The binder covers a mostly helical surface of a bacterial DUF1722 domain-containing protein, where leucines and aromatic side chains lie among histidines and charged residues. It is a 63-residue minibinder that lays its second helix along this surface.

Target sequence: MSGARSSGVFIKFHAEHKLLLMSHSEKHCRQMGILLAQAPGRSSLNELSKKYEVLLLDGLKCMATVKKHVNVLQHMLGYFRELITADEKKEMLDIISQYAKSDLPLIVPLTLFRHYVRKYGVKYLADQYYLNPHPAELILKNHA

Starting binder: MSKLEKLSKKELKELRKQEHRHIAKRILKSFLSIVAEVGDDGSEEEIEESFDEVDEYFEENDQ

Here is the predicted structure of the unmutated complex.
């Protein structure tokens, strides 16, 4: 009983950080997801958290690059496939392309995606830390 | 936007390293806080020690 409820907290954490983790290391993000999918019947909570922590640290050591961010942005665009107009899709693709060419800082596509998440109520994306950076990180994203 | 164009490649690389470390530390500390809340014995003292260890790890691996 408590083990299942406790692993649910790790599943929630992973779900909320999935895109951020993907922007650092898709490989480690996938490995963490597999670990959590297997956990309910295998490991104590303490062992689960230690295994997850190692993967989390290893994934976060990987530098988030422009190409990785483009991959995440394109992945997010897929959640809007049946919701947005053709003009809106073109706008999002154009902004992603400009970011990929280093013509825009990352905060620009992030702000655009946050707008569309609010407009269309895409719950999964609304919970992502990737779209809701910590205030201290906004300073660096605007100037870096 | 134009502010990014004014920074040298070396300055941008250093800022990206600083941002990377800040993000990594914050996420790891957030995870460790959850572990402490879910664990059998999540004292405030143990949480603070974990935060100190995370900070030391990233400072020691700073180039």
């Amino acid at each position: 009983m408590s083990g299942a409820r406790s692993s649910g907290v790790f599943i929630k954490f992973h779900a909320e950080h999935k895109l951020l983790l993907m922007s650092h290391s898709e490989k480690h993000c996938r490995q963490m997801g597999i670990l959590l999918a297997q956990a309910p019947g295998r490991s104590s909570l303490n062992e689960l958290s230690k295994k997850y922590e190692v993967l989390l640290l290893d994934g976060l050591k990987c530098m988030a690059t422009v190409k990785k961010h483009v991959n995440v942005l394109q992945h997010m665009l897929g959640y809007f496939r049946e919701l947005i107009t053709a003009d809106e899709k073109k706008e999002m693709l154009d902004i992603i392309s400009q970011y990929a060419k280093s013509d825009l800082p990352l905060i620009v596509p992030l702000t655009l995606f946050r707008h569309y998440v609010r407009k269309y109520g895409v719950k999964y994306l609304a919970d992502q830390y990737y779209l809701n950076p910590h205030p201290a990180e906004l300073i660096l994203k605007n100037h870096a | 936007m134009s502010k990014l164009e004014k920074l040298s490649k070396k300055e941008l690389k250093e800022l990206r390293k600083q941002e990377h470390r800040h993000i990594a530390k914050r996420i790891l500390k957030s995870f460790l806080s959850i572990v402490a809340e879910v664990g059998d014995d999540g004292s405030e003292e143990e949480i603070e020690e974990s935060f100190d260890e995370v900070d030391e790890y990233f400072e020691e691996n700073d180039q």

All structures and binding effects here are computed, and only experiments could confirm them. Each mutant is made from the best binder so far, the baseline, and compared with it.

E19L+I27W has a strongly negative predicted effect. In the baseline, binder Glu19 forms a salt bridge with target Lys141, while binder Ile27 rests against target His17, Leu20 and Leu60. The mutant cannot be placed reliably, so lost charge pairing and crowding by tryptophan are only possible explanations.

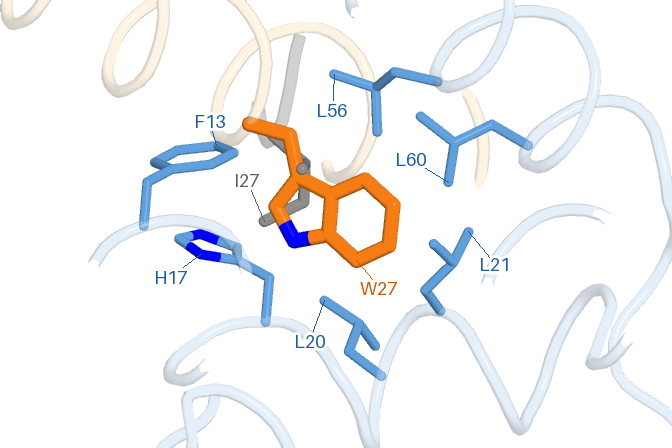
I27W is shown with the old side chain gray, the new one orange, and target residues including His17, Leu20 and Leu60 blue. These views use one predicted model apiece and draw its polar contacts as dashes; a bond that most other predictions lack is treated as absent in the text.

E5S+F31Y scores above the baseline. Binder Tyr31 keeps the ring contacts with target Phe10, Phe13, Tyr52, Glu53 and Leu56, and adds a hydrogen bond to the backbone of target Ser49. Binder Ser5 only grazes target His143, so the tyrosine hydroxyl is the likelier contributor, though it is not tested alone. Both mutations are kept.

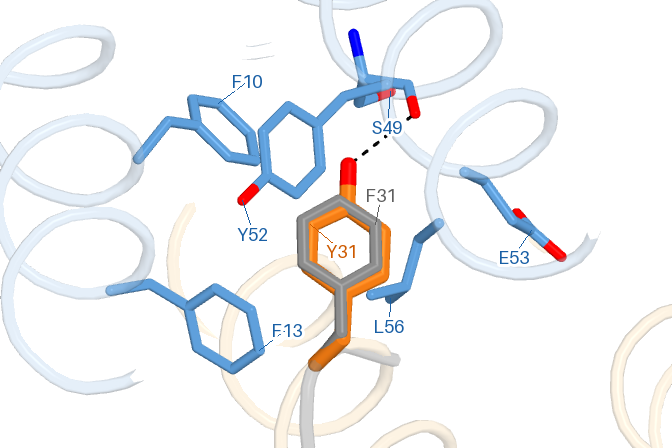
F31Y is shown among target Phe10, Phe13, Ser49 and Tyr52.

With R16I+I27V, predicted affinity decreases. The binder's smaller Val27 gives up target Leu20 while picking up Phe13 and Leu56, and its Ile16 finds no lasting partner. Elsewhere, binder Leu7 leaves target His143, and binder Ser50 loses its hydrogen bond to target Glu53. These losses may outweigh the new packing.

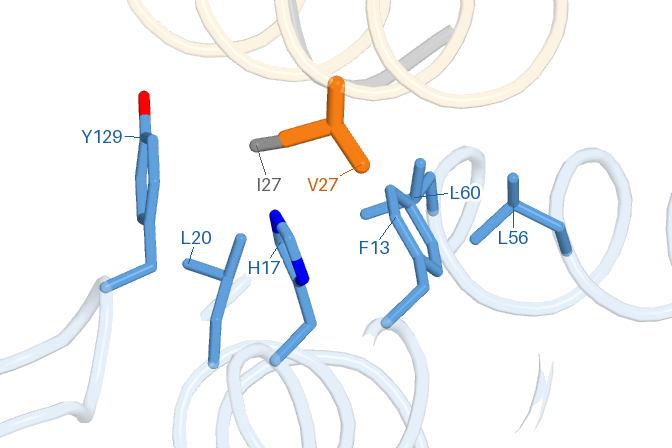
I27V is shown with target Phe13, Leu20, Leu56 and Leu60.

R26K+L32M scores below the baseline. Binder Lys26 still touches target His134 but lacks arginine's salt bridge to target Glu137, while binder Met32 makes fuller contact with target Glu53. Keeping the charge may not be enough, since lysine is shorter and offers fewer hydrogen bonds.

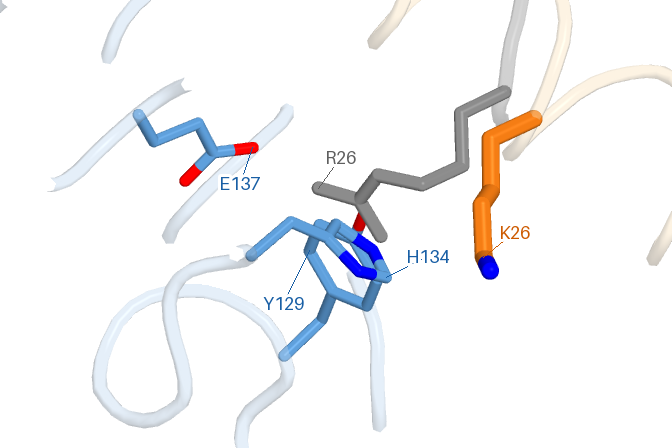
R26K is shown beside target Tyr129, His134 and Glu137.

For I23E+L28D, predicted affinity decreases sharply, and no dependable binding pose emerges. Binder Ile23 normally lies against target Leu20 and Glu137, and binder Leu28 against target Leu57. Carboxylates are costly to bury against leucines, and the target's glutamate may add repulsion.

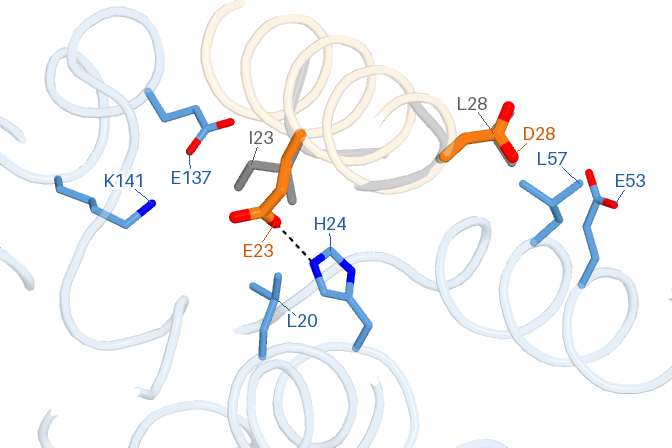
I23E+L28D is shown with target Leu20, Leu57 and Glu137.

The predicted effect of I34S+S50T is negative. Binder Ile34 covers target Val9 and Phe13, whereas serine hardly reaches Val9. Binder Thr50 drops the hydrogen bond to target Glu53, and the binder shifts position. Either lost interaction could be responsible.

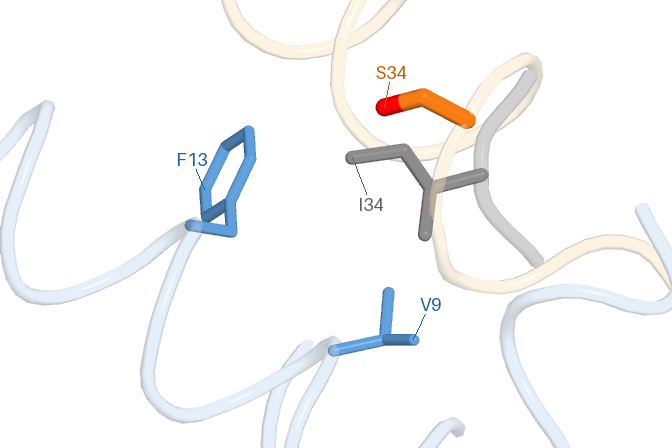
I34S is shown next to target Val9 and Phe13.

L12Y+R26Y scores below the baseline. Binder Tyr12 loses leucine's contact with target His143, and binder Tyr26 stays on target His134 but cannot form the salt bridge to Glu137. The pose also moves, perhaps to accommodate the rings.

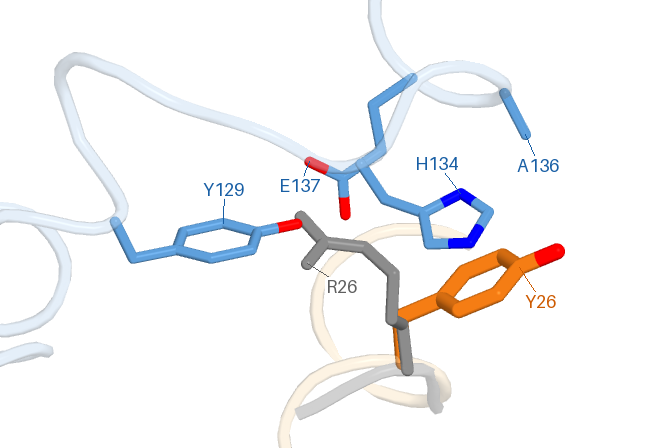
R26Y is shown near target His134 and Glu137.

L7A+Y57D scores far below the baseline, with no trustworthy placement. It removes binder Leu7, which touches target His143, and binder Tyr57, which lies along target Lys61 and hydrogen-bonds to its backbone. Aspartate could attract a lysine, but is probably too short to do tyrosine's job.

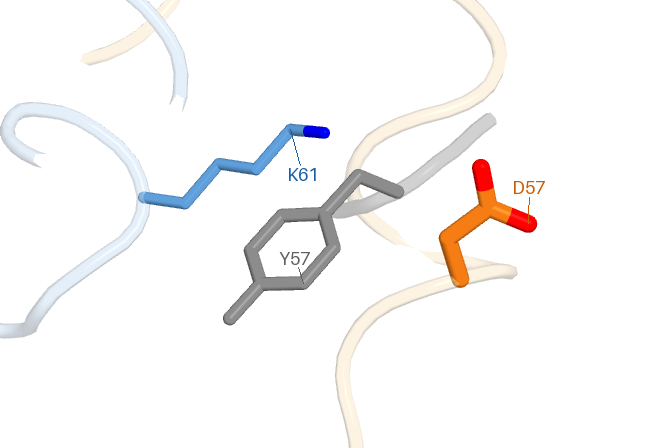
Y57D is shown by target Lys61, with the mutant laid onto the earlier design's pose.

Predicted affinity decreases with R26K+V38Y. Binder Lys26 again lacks the salt bridge to target Glu137, this time settling against target Tyr129. Binder Tyr38 meets the same target residues as valine, Val9 and Leu45, so its extra bulk brings no new partner to compensate.

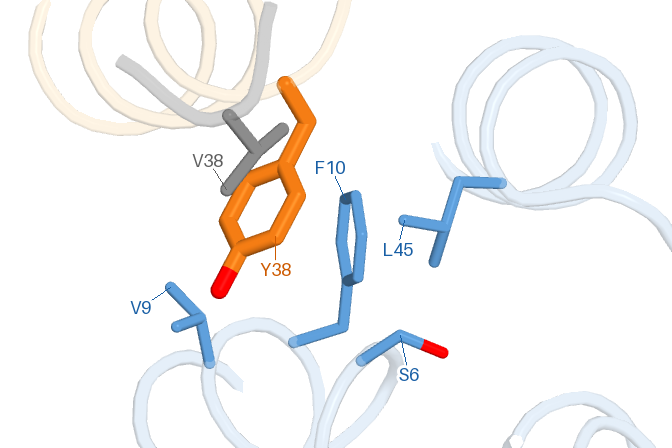
V38Y is shown with target Ser6, Val9, Phe10 and Leu45.

S5T+L12F has a negative predicted effect. Binder Thr5 engages target His143 more fully than serine does, and binder Phe12 keeps that histidine while adding target Leu140. The contacts do not explain this result.

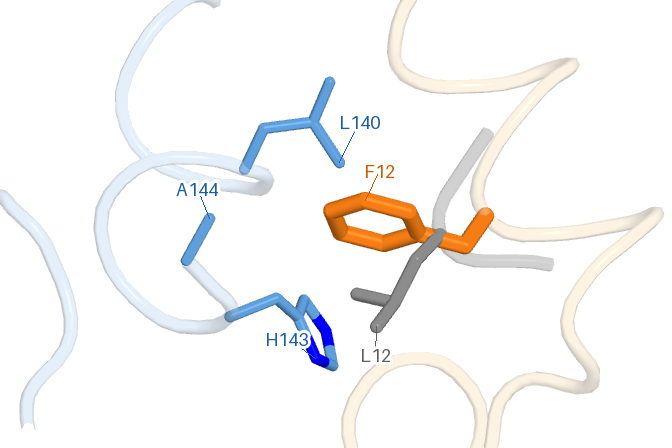
L12F is shown beside target Leu140, His143 and Ala144.

E19D+I34V brings a large decrease in predicted affinity and leaves the pose uncertain. Each mutation shortens a side chain by one carbon. Binder Asp19 may fall short of target Lys141, and binder Val34 may cover target Val9 and Phe13 less well.

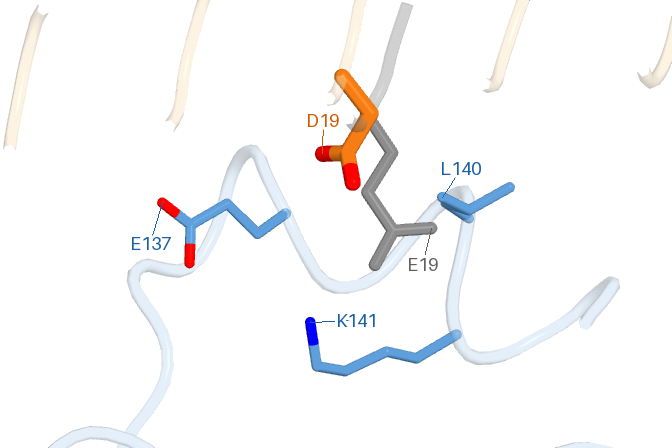
E19D is shown with target Glu137, Leu140 and Lys141.

The predicted effect of E19T+I27K is strongly negative. Without a reliable pose, the reasons are inferred: binder Thr19 cannot form a salt bridge with target Lys141, and binder Lys27 would bring a charge up against target Leu20 and Leu60.

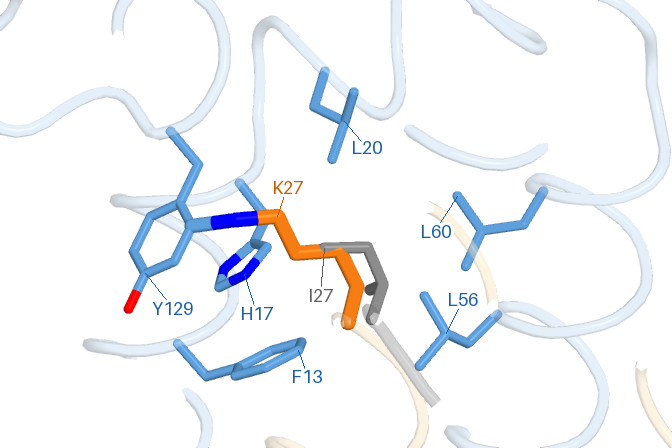
I27K is shown among target His17, Leu20, Leu60 and Tyr129.

With A24M+S30R, predicted affinity increases. Both original side chains only skim the target. Binder Met24 now lies against target Leu60 and Lys61, while binder Arg30 contacts target Phe13, forms a salt bridge with Glu16 and hydrogen-bonds to Tyr129. The added reach seems to outweigh lost hydrogen bonds to target Cys62 and Glu53, and the pair joins the baseline.

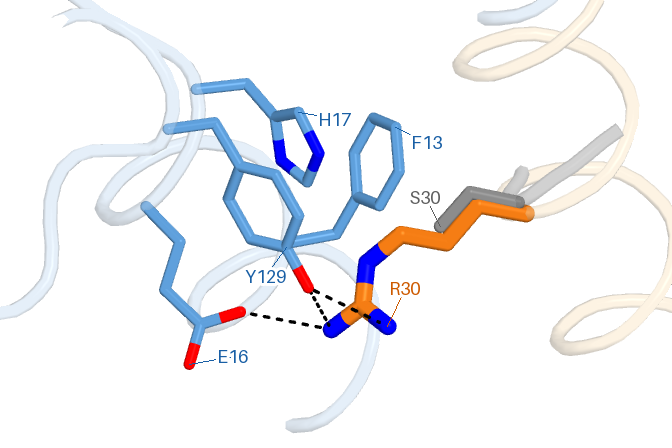
S30R is shown with target Phe13, Glu16, His17 and Tyr129.

V38Q+D40G has a positive predicted effect. Binder Val38 touches only target Leu45 in this baseline, whereas glutamine also reaches target Val9 and hydrogen-bonds to Ser6. Binder position 40 has no stable contact before or after, although glycine may relax its loop. Either mutation could contribute, and both are carried forward.

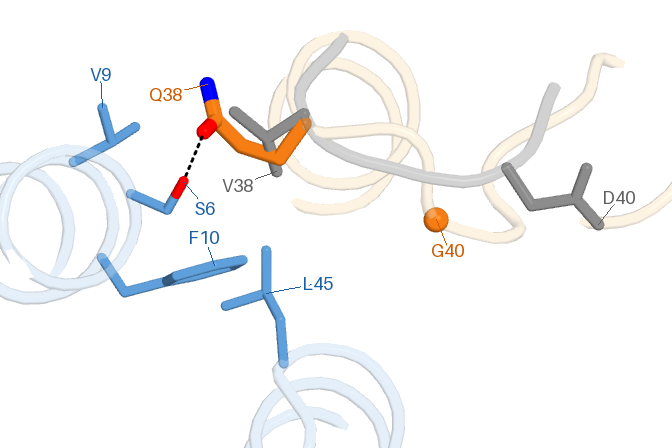
V38Q+D40G is shown with target Ser6, Val9 and Leu45.

R16I+I27V+E56K scores above the baseline. Binder Ile16 keeps target Leu140 but releases Met63, binder Val27 trades target Leu20 for Tyr129, and binder position 56 stays without a stable partner. The hydrogen bond to target Tyr129 passes from binder Arg30 to Arg26, and the one to target Ser6 disappears. R16I+I27V scores poorly on the earlier baseline, so the reversal may reflect the intervening mutations, E56K or both. All three mutations are kept.

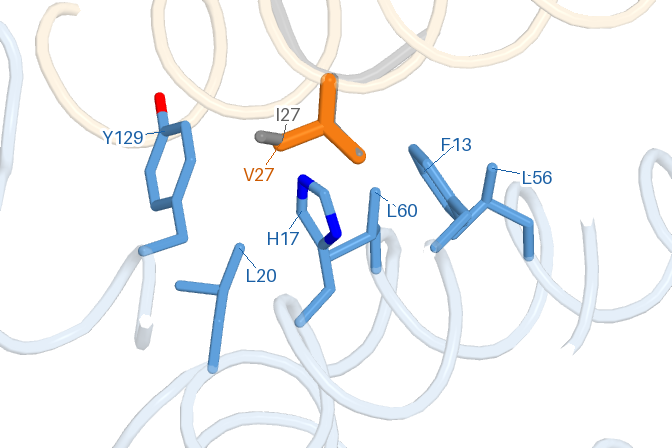
I27V is shown with target His17, Leu20, Leu56, Leu60 and Tyr129.

Predicted affinity decreases steeply with I34A+E37I. Binder Ala34 loses target Phe13 and scarcely meets Val9, while binder position 37 makes no lasting contact in either form. Some packing against target His17 and Ser49 also goes. As with serine, a small residue at binder position 34 probably leaves a hydrophobic patch uncovered.

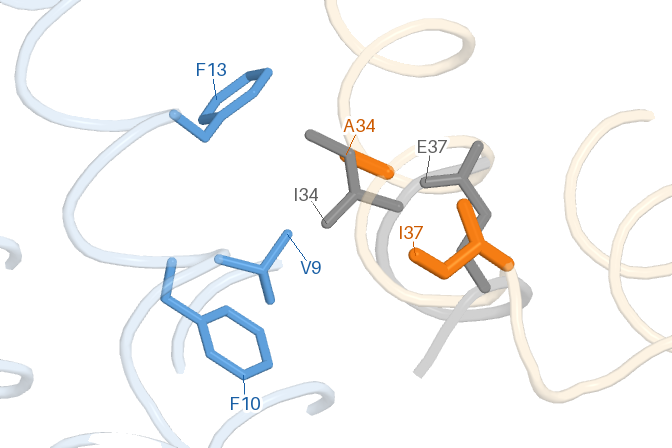
I34A+E37I is shown with target Val9, Phe10 and Phe13.

H20Y+V27M+Y57K scores far below the baseline and yields no credible pose. Binder His20 and Tyr57 normally hydrogen-bond to the target backbone at Leu60 and Lys61, respectively. Those bonds may be lost, and methionine may crowd the site of binder Val27, but the effects cannot be separated.

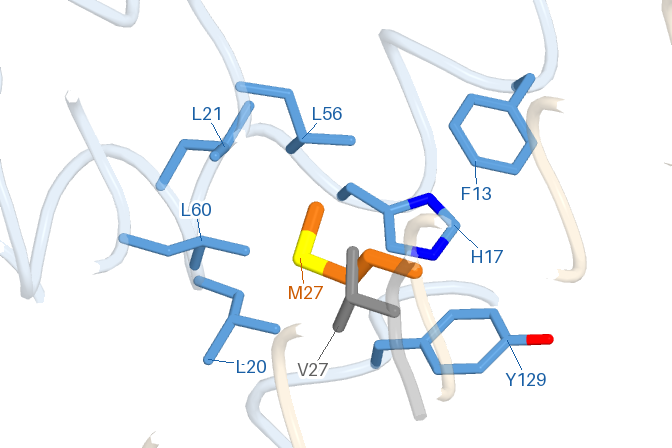
V27M is shown among target His17, Leu20, Leu56 and Leu60.

The best design combines E5S+R16I+A24M+I27V+S30R+F31Y+V38Q+D40G+E56K. It scores far above the starting binder and has a confidently predicted interface.

Final binder: MSKLSKLSKKELKELIKQEHRHIMKRVLKRYLSIVAEQGGDGSEEEIEESFDEVDKYFEENDQ

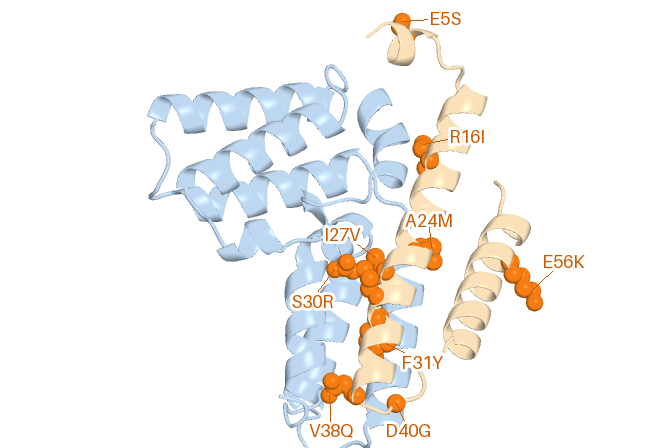
The final complex is shown with the target pale blue, the binder pale orange, and side chains that differ from the start as orange spheres.

Against this target, the predictions favor a helix with a closely fitted hydrophobic face. On the binder, that means tyrosine at 31 to sit among the target's aromatics and bond to its Ser49 backbone, isoleucine at 34 over target Val9 and Phe13, aliphatic residues at 23 and 28, and a compact branched one, valine or isoleucine, at 27. Longer side chains are favored as the pair Met24 and Arg30, and as Gln38 alongside Gly40.

Around that face, the predictions favor keeping the binder's polar anchors: Glu19 for target Lys141, Arg26 near target Tyr129 and His134, and His20 and Tyr57 for the target backbone. They disfavor charge at binder positions 23, 27 and 28, bulk at 27, smaller residues at 19 or 34, and replacing Arg26. Because every mutant carries several mutations, each preference at a single position remains an inference.